# Nanobody mutations against a DjlA N-terminal domain-containing protein

Our target is the co-chaperone DjlA N-terminal domain-containing protein from a Caldilineaceae bacterium.

Target sequence: MTVHLRTPREAFAAVAWLVCSADKSGSSAEFRFLYEQVQELAIFQGCDRVEFQQLLGTTFSKLFQALPTGELTIPEDQVKSLIAEIRALLSPELQVEAYKMAEALAAVDTVCAVEATILARLRDGLAIDEARLMAL

Starting nanobody, numbered sequentially rather than by an antibody scheme: QVQLVESGGGLVQAGGSLRLSCAASGSTFRLGIAGWYRQAPGKQRDFLAVIKRAGGAYYADSVKGRFTISRDNAKNTAYLQMNSLKVEDTAVYYCAADFEGLQDKTYWGQGTQVTVSS

Folding the sequences together gives this model.
Amino acid sequence: MTVHLRTPREAFAAVAWLVCSADKSGSSAEFRFLYEQVQELAIFQGCDRVEFQQLLGTTFSKLFQALPTGELTIPEDQVKSLIAEIRALLSPELQVEAYKMAEALAAVDTVCAVEATILARLRDGLAIDEARLMAL
Amino acid sequence: QVQLVESGGGLVQAGGSLRLSCAASGSTFRLGIAGWYRQAPGKQRDFLAVIKRAGGAYYADSVKGRFTISRDNAKNTAYLQMNSLKVEDTAVYYCAADFEGLQDKTYWGQGTQVTVSS
């Protein structure tokens, strides 16, 4: 998978994509919920709902285009590399915030086994532990 | 044997419309996530759209507003409605899907040619 994320905002969109693409049965309402989750973060200062939706749309399109031939969702062997790219763009504080966003997004509907696996992969790849979650 | 069969391709004038169908045949399993891609000669395969079982859909920026993905779960079929077609839309169109109970395996159709003339 050859996605070149360039900004912390794109990294957050990629985290959202990992959760949204794992939910094969879900609805499109997830974008509205995501804006409410992140609008207070400094990296989104000055970003309105329209700009946020454009960010998600553009980033999701790039990620779907970058999927290996024959795949509709990210293969397990590429999840770790995408999370490493995400981590490299985020400060330690933003890594925790991105994980909290992913948890909240997965909880909008009943958390499925695939979403739980993605959350576990994010927790591992961003090095999220209880001490870091409680420090905020 | 599970098979995906695309139909609805053909020759159409620029500005016209086509509706592609992707039917699952030889299967008792329900169609899971389904999507459409296209490939023109000498070009990369382009993502177009994907639809989840409950109807959540995502589109490539290049086709938003012109293309609509939909599904009929009773017919085990996915559709791509293509409006305002351009010569640049000329390609072989492929559907892809997984099935409930056959997780971690994506099936592809053989493709259907769409040719848009000026």
């Amino acid at each position: 998978m050859t996605v070149h994320l360039r900004t912390p905002r794109e990294a957050f969109a990629a985290v959202a994509w990992l959760v949204c693409s794992a939910d094969k049965s879900g609805s499109s309402a997830e974008f509205r919920f995501l804006y409410e989750q992140v609008q207070e973060l400094a990296i989104f200062q000055g970003c309105d709902r329209v700009e946020f939706q454009q960010l998600l749309g553009t980033t999701f399109s790039k990620l779907f285009q970058a999927l290996p031939t024959g795949e509709l969702t990210i293969p397990e062997d590429q999840v770790k590399s995408l999370i490493a790219e995400i981590r490299a763009l985020l400060s330690p504080e933003l890594q925790v915030e991105a994980y909290k966003m992913a948890e909240a997004l997965a909880a909008v509907d009943t958390v499925c086994a695939v979403e739980a696996t993605i959350l576990a992969r994010l927790r591992d790849g961003l090095a999220i532990d209880e001490a870091r979650l409680m420090a905020l | 044997q599970v098979q995906l069969v695309e139909s609805g391709g053909g020759l159409v004038q620029a500005g016209g419309s086509l509706r592609l169908s992707c039917a699952a045949s030889g299967s008792t399993f329900r169609l899971g996530i389904a999507g459409w891609y296209r490939q023109a000669p000498g070009k990369q395969r382009d993502f177009l759209a994907v639809i989840k079982r409950a109807g959540g859909a995502y589109y490539a920026d290049s086709v938003k507003g012109r293309f609509t993905i939909s599904r009929d779960n009773a017919k085990n079929t996915a559709y791509l409605q293509m409006n305002s077609l351009k010569v640049e839309d000329t390609a072989v169109y492929y559907c892809a899907a997984d099935f409930e109970g056959l997780q971690d395996k994506t099936y592809w159709g053989q493709g259907t040619q769409v040719t848009v003339s000026s």

Every structure and outcome we discuss is computed, and none comes from a measurement.

## Y58F

We begin with Y58F in CDR2, and predicted binding is weaker than for the starting design, our baseline. The binder's Tyr58 rests against target Phe31, Phe60 and Phe64 and hydrogen-bonds to Glu30. Phenylalanine keeps the aromatic packing but has no hydroxyl, so the lost bond is the likely cost.

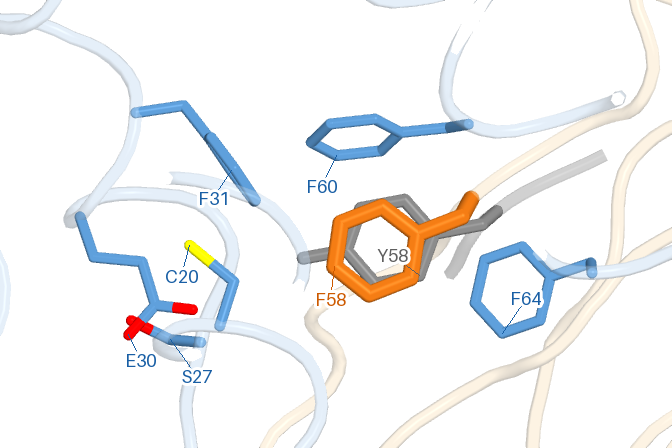
Y58F near target Glu30, Phe31, Phe60 and Phe64, with the old side chain gray, the new one orange and target residues blue. These views use one predicted model apiece and draw its polar contacts as dashes; some don't hold up in repeat predictions, and the text doesn't count them.

## A54N

The A54N variant underperforms badly in silico. Ala54, in CDR2, only grazes Ser25 and Gly26 of a target loop. With asparagine there is no reliable model of the complex, and those light contacts don't tell us why.

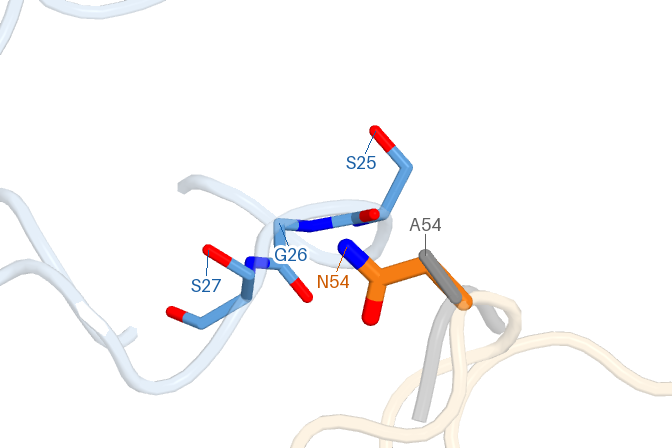
A54N laid onto the baseline pose, beside target Ser25, Gly26 and Ser27.

## A34L

With A34L in CDR1, predicted binding is much weaker. Ala34 has no consistent contact with the target, yet the variant cannot be placed with confidence. Perhaps the bulkier leucine disturbs the nanobody itself, shifting neighbors such as Ile33, which packs against target Leu72.

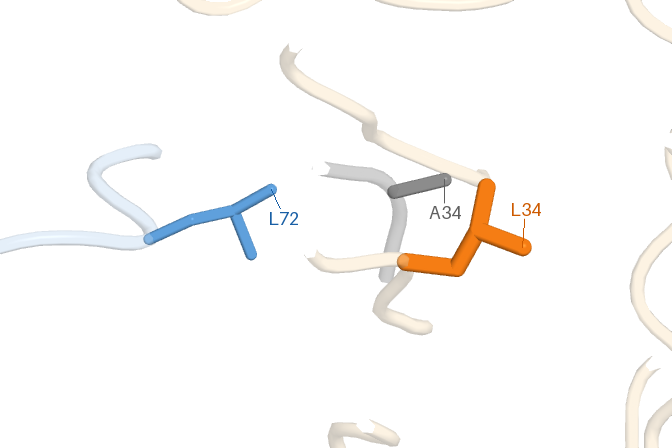
A34L with target Leu72.

## A34E

At the same position, A34E also falls far below the baseline in silico, again without a dependable pose. A greasy replacement and a charged one have both fared poorly, so I suspect their shared feature, size, although the contacts cannot settle it.

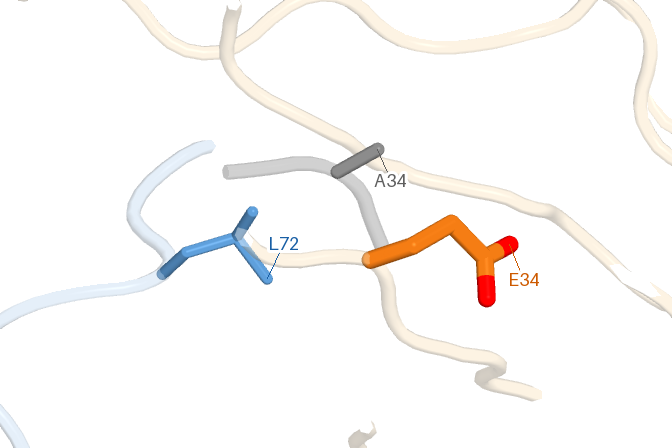
A34E with target Leu72.

## V50L

Next comes V50L in CDR2, which makes predicted binding far weaker. The binder's Val50 sits against the ring of target Phe64, while the leucine variant finds no convincing placement. Both side chains are hydrophobic, so this spot may depend on valine's compact shape.

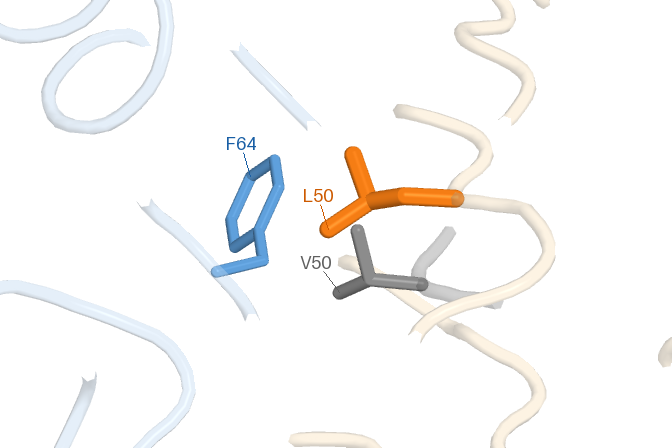
V50L beside target Phe64.

## T106K

In CDR3, T106K underperforms by a wide margin in silico. Thr106 nestles against target Gly70 and Leu72, and with lysine the docking becomes uncertain. A long, charged side chain plausibly fits poorly against this loop, and the target's nearby Lys24 could repel it.

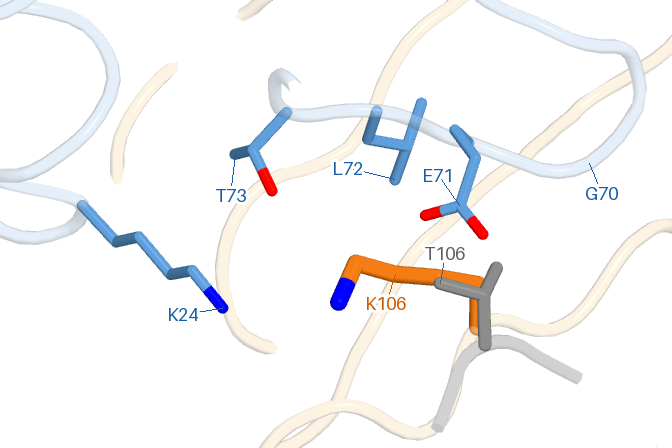
T106K with target Lys24 and the stretch from Gly70 to Thr73.

## R53E and D98Q

Pair R53E in CDR2 with D98Q in CDR3, and predicted binding is weaker. Both original residues hold target Lys24, Arg53 by a hydrogen bond between backbones and Asp98 by a salt bridge. Glu53 merely packs against that lysine, while Gln98 makes neutral hydrogen bonds to it and to Thr73. Either loss could matter, and we cannot separate them.

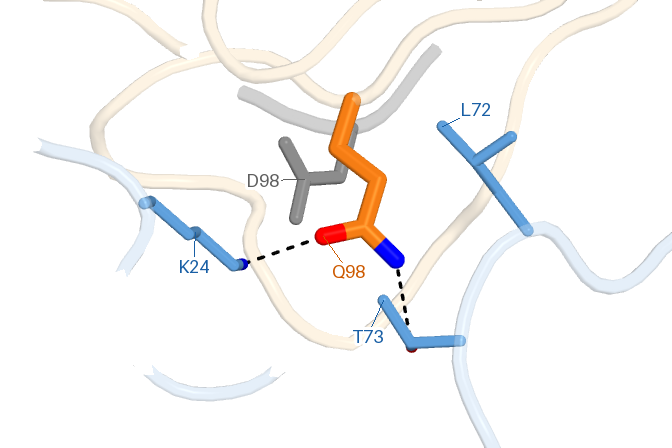
D98Q with target Lys24, Leu72 and Thr73.

## G55M

For G55M, predicted binding is considerably weaker. The binder's Gly55, in CDR2, just brushes target Gly26, and methionine leaves us without a trustworthy complex. Glycine allows backbone angles that other residues resist, so this loop may need it to keep its shape.

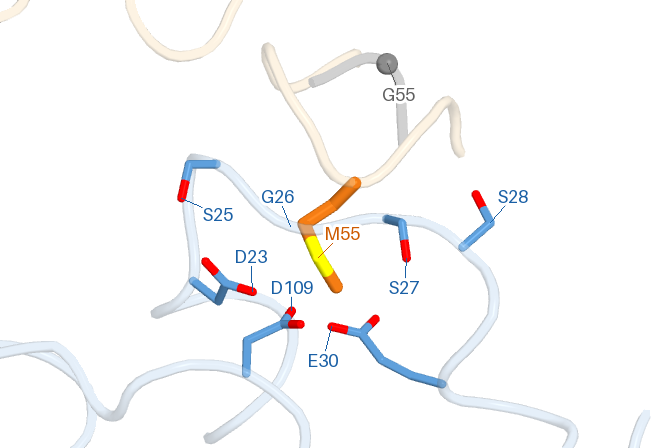
G55M laid onto the baseline pose, near target Ser25, Gly26, Ser27 and Glu30.

## G55S and G56V

Together, G55S and G56V underperform severely in silico. Here both CDR2 glycines go, including Gly56, whose backbone hydrogen-bonds to that of target Gly26. No clear pose emerges. The side chains may strain the turn or obstruct that close approach, but we cannot blame either mutation individually.

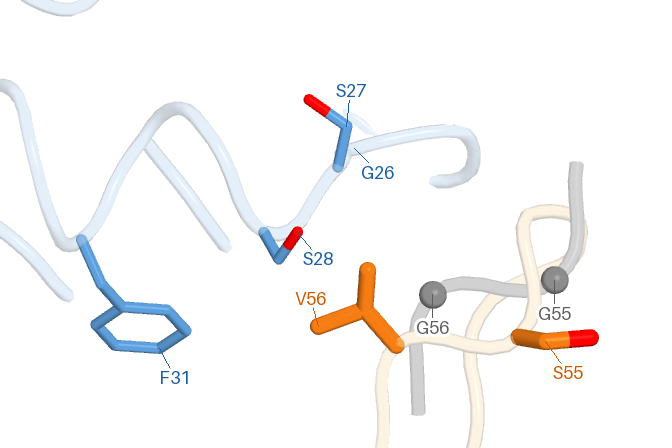
G55S and G56V near target Gly26, Ser27, Ser28 and Phe31.

## Y58W

Y58W gives weaker predicted binding than the baseline. Tryptophan still meets target Phe31, Phe60 and Phe64, but tyrosine's hydrogen bond to Glu30 disappears. So does the backbone bond from binder Gly56 to target Gly26, suggesting that the larger ring nudges CDR2 out of place.

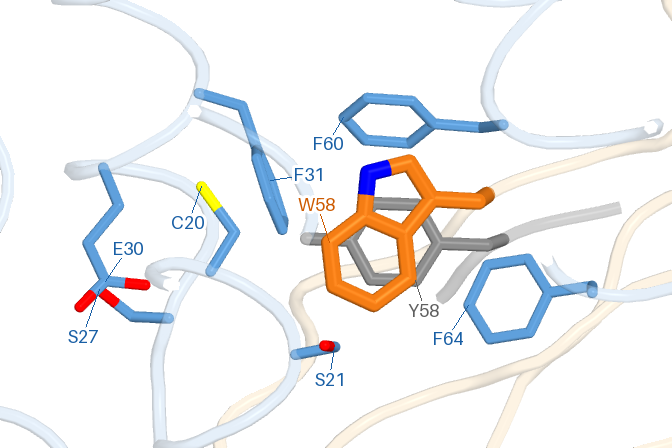
Y58W with target Glu30, Phe31, Phe60 and Phe64.

## K52Y and A54Q

The combination of K52Y and A54Q outperforms the baseline in silico, and we carry both forward. The binder's Lys52 forms a salt bridge with target Glu30 and hydrogen-bonds to the backbone of Cys20 and Asp23. Tyrosine gives those up, but keeps the packing on Lys24 and Gly26, extends it to Cys20 and Phe64, and hydrogen-bonds to Ser21. A ring with a polar tip seems well suited to this mixed surface.

Meanwhile Gln54 lies along target Ser25 and Ser27, pairing backbones with Ser25, which alanine only grazes. Elsewhere, binder Arg53 also gains a backbone bond to Ser25, Asp98 packs against target Lys24, and Thr106 bonds to the backbone of target Leu72, although Tyr58 leaves target Phe64. The credit belongs to the pair, since neither mutation is tested alone.

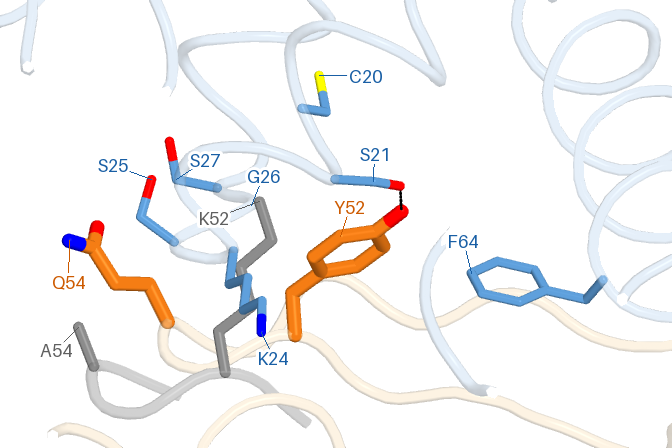
K52Y and A54Q with target Cys20, Ser21, Lys24 through Ser27, and Phe64.

## V50R

On this new baseline, V50R makes predicted binding much weaker. Instead of valine's contact with target Phe64, arginine forms salt bridges with Glu103 and Glu130, and the nanobody sits in a different pose. Those bridges therefore add nothing to the original interface, which probably cannot accommodate so long and polar a side chain.

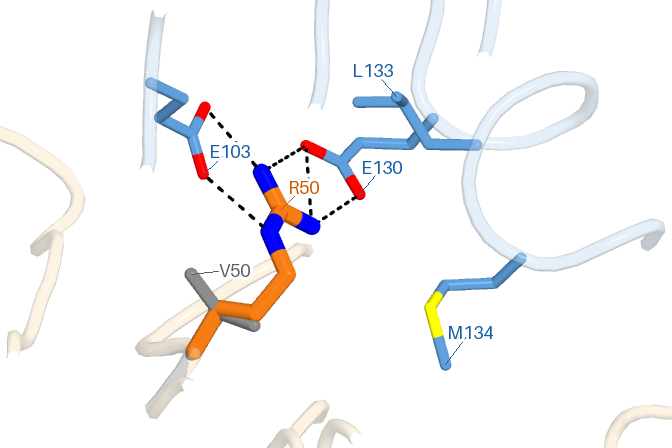
V50R with the old binder laid onto the new pose, near target Glu103, Glu130, Leu133 and Met134.

## Y58L

Y58L leaves predicted binding essentially unchanged, so we keep tyrosine. In the current baseline, Tyr58 packs against target Phe31, Gly57 and Phe60, with no bond to Glu30. Leucine retains the phenylalanines and trades Gly57 for Leu56. Around it, binder Tyr52 reaches target Phe31, Gln54 bonds to target Gly26 and Asp61 to target Thr58, while Arg53 loses its bond to target Ser25. Hydrophobic packing now seems sufficient here, even without a ring.

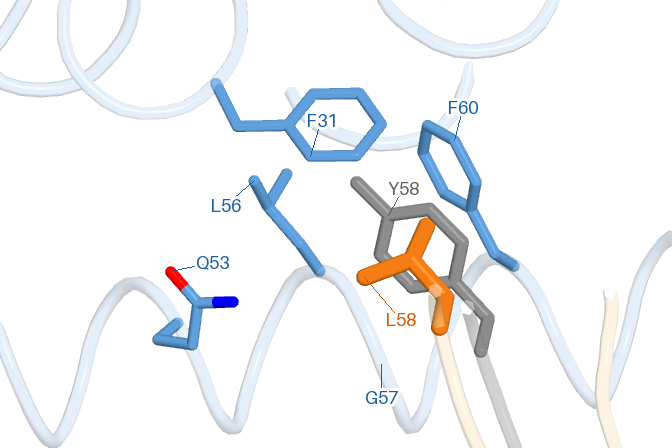
Y58L with target Phe31, Leu56, Gly57 and Phe60.

## Y52F and A96E

When Y52F is combined with A96E in CDR3, the variant underperforms heavily in silico and has no credible pose. The first mutation removes the hydroxyl that bonds to target Ser21. The second puts a charge where alanine packs against hydrophobic target Leu72. Each is a plausible liability, and this variant cannot distinguish them.

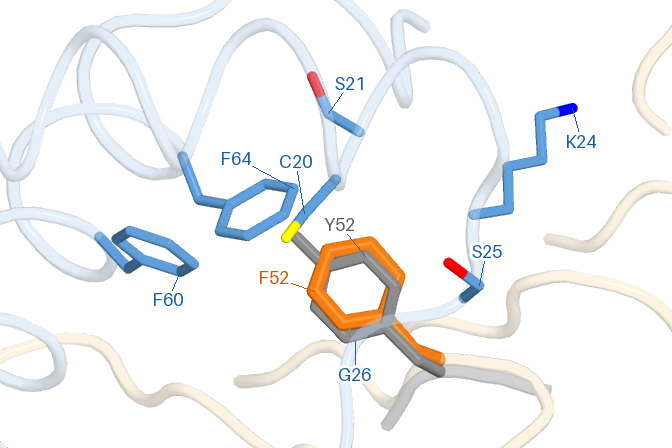
Y52F with target Cys20, Ser21, Lys24, Gly26 and Phe64.

## Y58F with Tyr52 and Gln54 in place

We return to Y58F, and this time predicted binding is stronger, making it our baseline. Phenylalanine keeps tyrosine's contacts with target Phe31, Gly57 and Phe60 and adds Leu56. Why the reversal? In the starting design the hydroxyl has a partner in target Glu30, but after K52Y and A54Q that bond is absent. Removing it now probably costs little and leaves a better match to a hydrophobic patch.

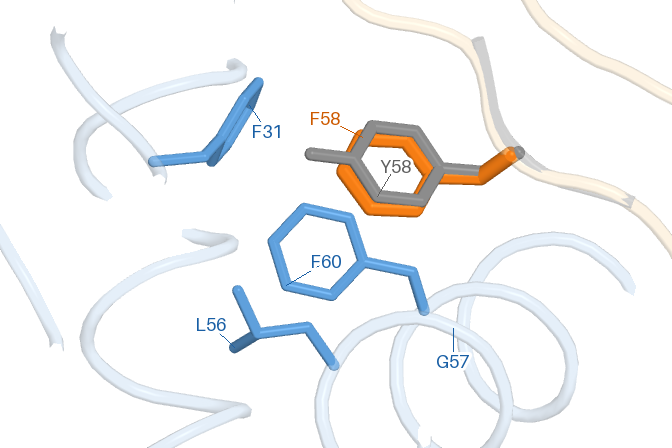
Y58F with target Phe31, Leu56, Gly57 and Phe60.

## Y52N

With Y52N, predicted binding becomes far weaker. The binder's Tyr52 now spans target Cys20, Lys24, Gly26, Phe31 and Phe64 while hydrogen-bonding to Ser21. The asparagine variant has no well-defined pose. Its side chain can form hydrogen bonds, but is probably too short to fill this space.

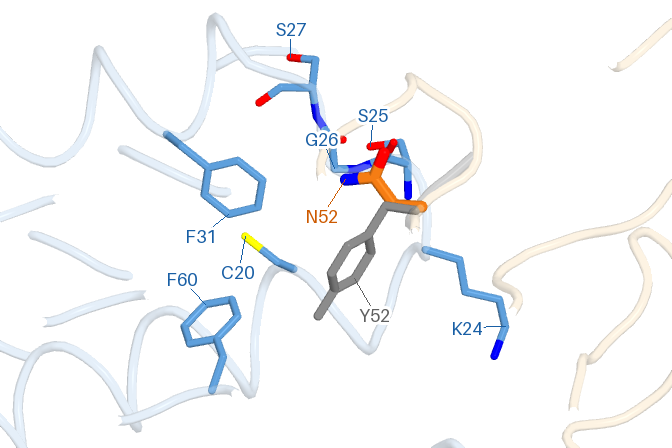
Y52N laid onto the baseline pose, near target Cys20, Lys24, Gly26 and Phe31.

## Y52W and G55L

A variant carrying Y52W and G55L underperforms substantially in silico. Tryptophan packs against target Trp17, Cys20, Ser21, Phe60 and Phe64, giving up tyrosine's hydrogen bond and its contacts with Lys24, Gly26 and Phe31. Leu55, replacing a glycine that only skims the surface, meets target Cys20, Gly26 and Glu30 and pairs backbones with Gly26.

But look at the binder's neighboring residues: Arg53 and Gly56 lose their backbone bonds to target Lys24 and Gly26, and Gln54 stops packing against Ser25. The combined bulk seems to pull CDR2 out of register with the target loop.

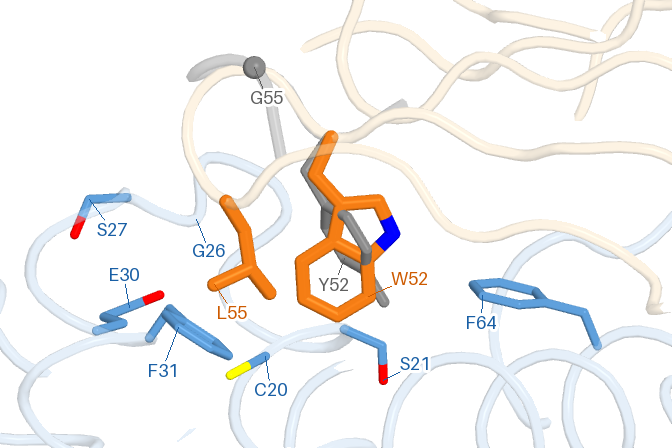
Y52W and G55L with target Cys20, Ser21, Gly26, Glu30 and Phe64.

## G32S

In CDR1, G32S outperforms the baseline in silico and is kept. Gly32 has no persistent target contact, and serine only brushes target Lys24. The gains appear elsewhere: binder Ile33 reaches target Phe64, Gln54 adds a hydrogen bond to target Ser25, and Asp98 adds one to target Thr73. Serine may act indirectly, by steadying CDR1 and the loops beside it.

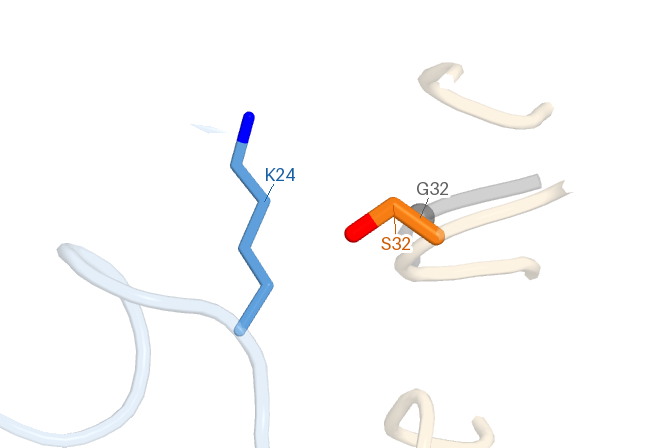
G32S beside target Lys24.

## The resulting design

The best design overall carries G32S, K52Y, A54Q and Y58F. Its predicted binding is far stronger than that of the starting nanobody, and its interface is modelled with confidence.

Final sequence: QVQLVESGGGLVQAGGSLRLSCAASGSTFRLSIAGWYRQAPGKQRDFLAVIYRQGGAFYADSVKGRFTISRDNAKNTAYLQMNSLKVEDTAVYYCAADFEGLQDKTYWGQGTQVTVSS

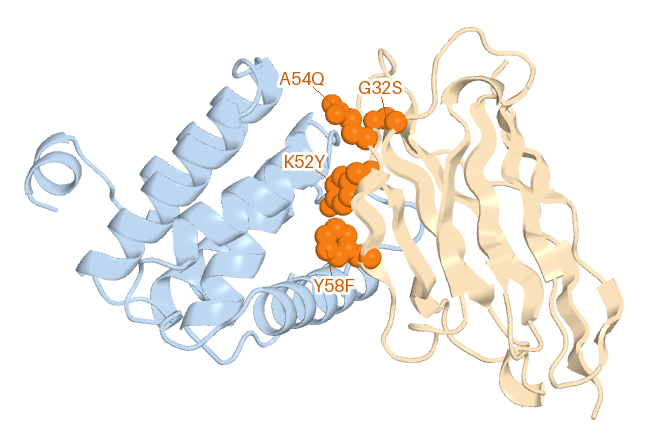
The whole final complex, with the target pale blue, the binder pale orange and side chains that differ from the start as orange spheres.

## What this target wants

So what do the predictions favor? First, a CDR2 that follows the target loop from Lys24 to Ser27, with backbone hydrogen bonds from binder residues 53, 54 and 56. They favor tyrosine at 52, packing against that loop and bonding to target Ser21, together with glutamine at 54. The glycines at 55 and 56 are best kept.

Second, they favor well-fitted hydrophobic side chains against the target's helices. Binder Ile33, Phe47 and the compact Val50 gather around target Phe64, while position 58 covers Phe31, Leu56 and Phe60. Phenylalanine is preferred at 58 once Tyr52 and Gln54 are present, whereas tyrosine does better when its hydroxyl reaches target Glu30.

Third, the model has the target's Gly70 to Thr73 loop cradled by binder Tyr37, Ala96, Thr106 and Trp108, with the acidic Asp98 and Asp104 pairing with target Lys24. Several of these residues are never varied, so their importance is inferred from contacts. In CDR1, serine is preferred to glycine at 32.

The predictions argue against larger residues at 34 and 50, lysine at 106, asparagine at 52 or 54, and tryptophan at 58. More tentatively, since the evidence comes from paired mutations, avoid a charge at 96, phenylalanine or tryptophan at 52, and changes that cost the salt bridge from Asp98 to target Lys24.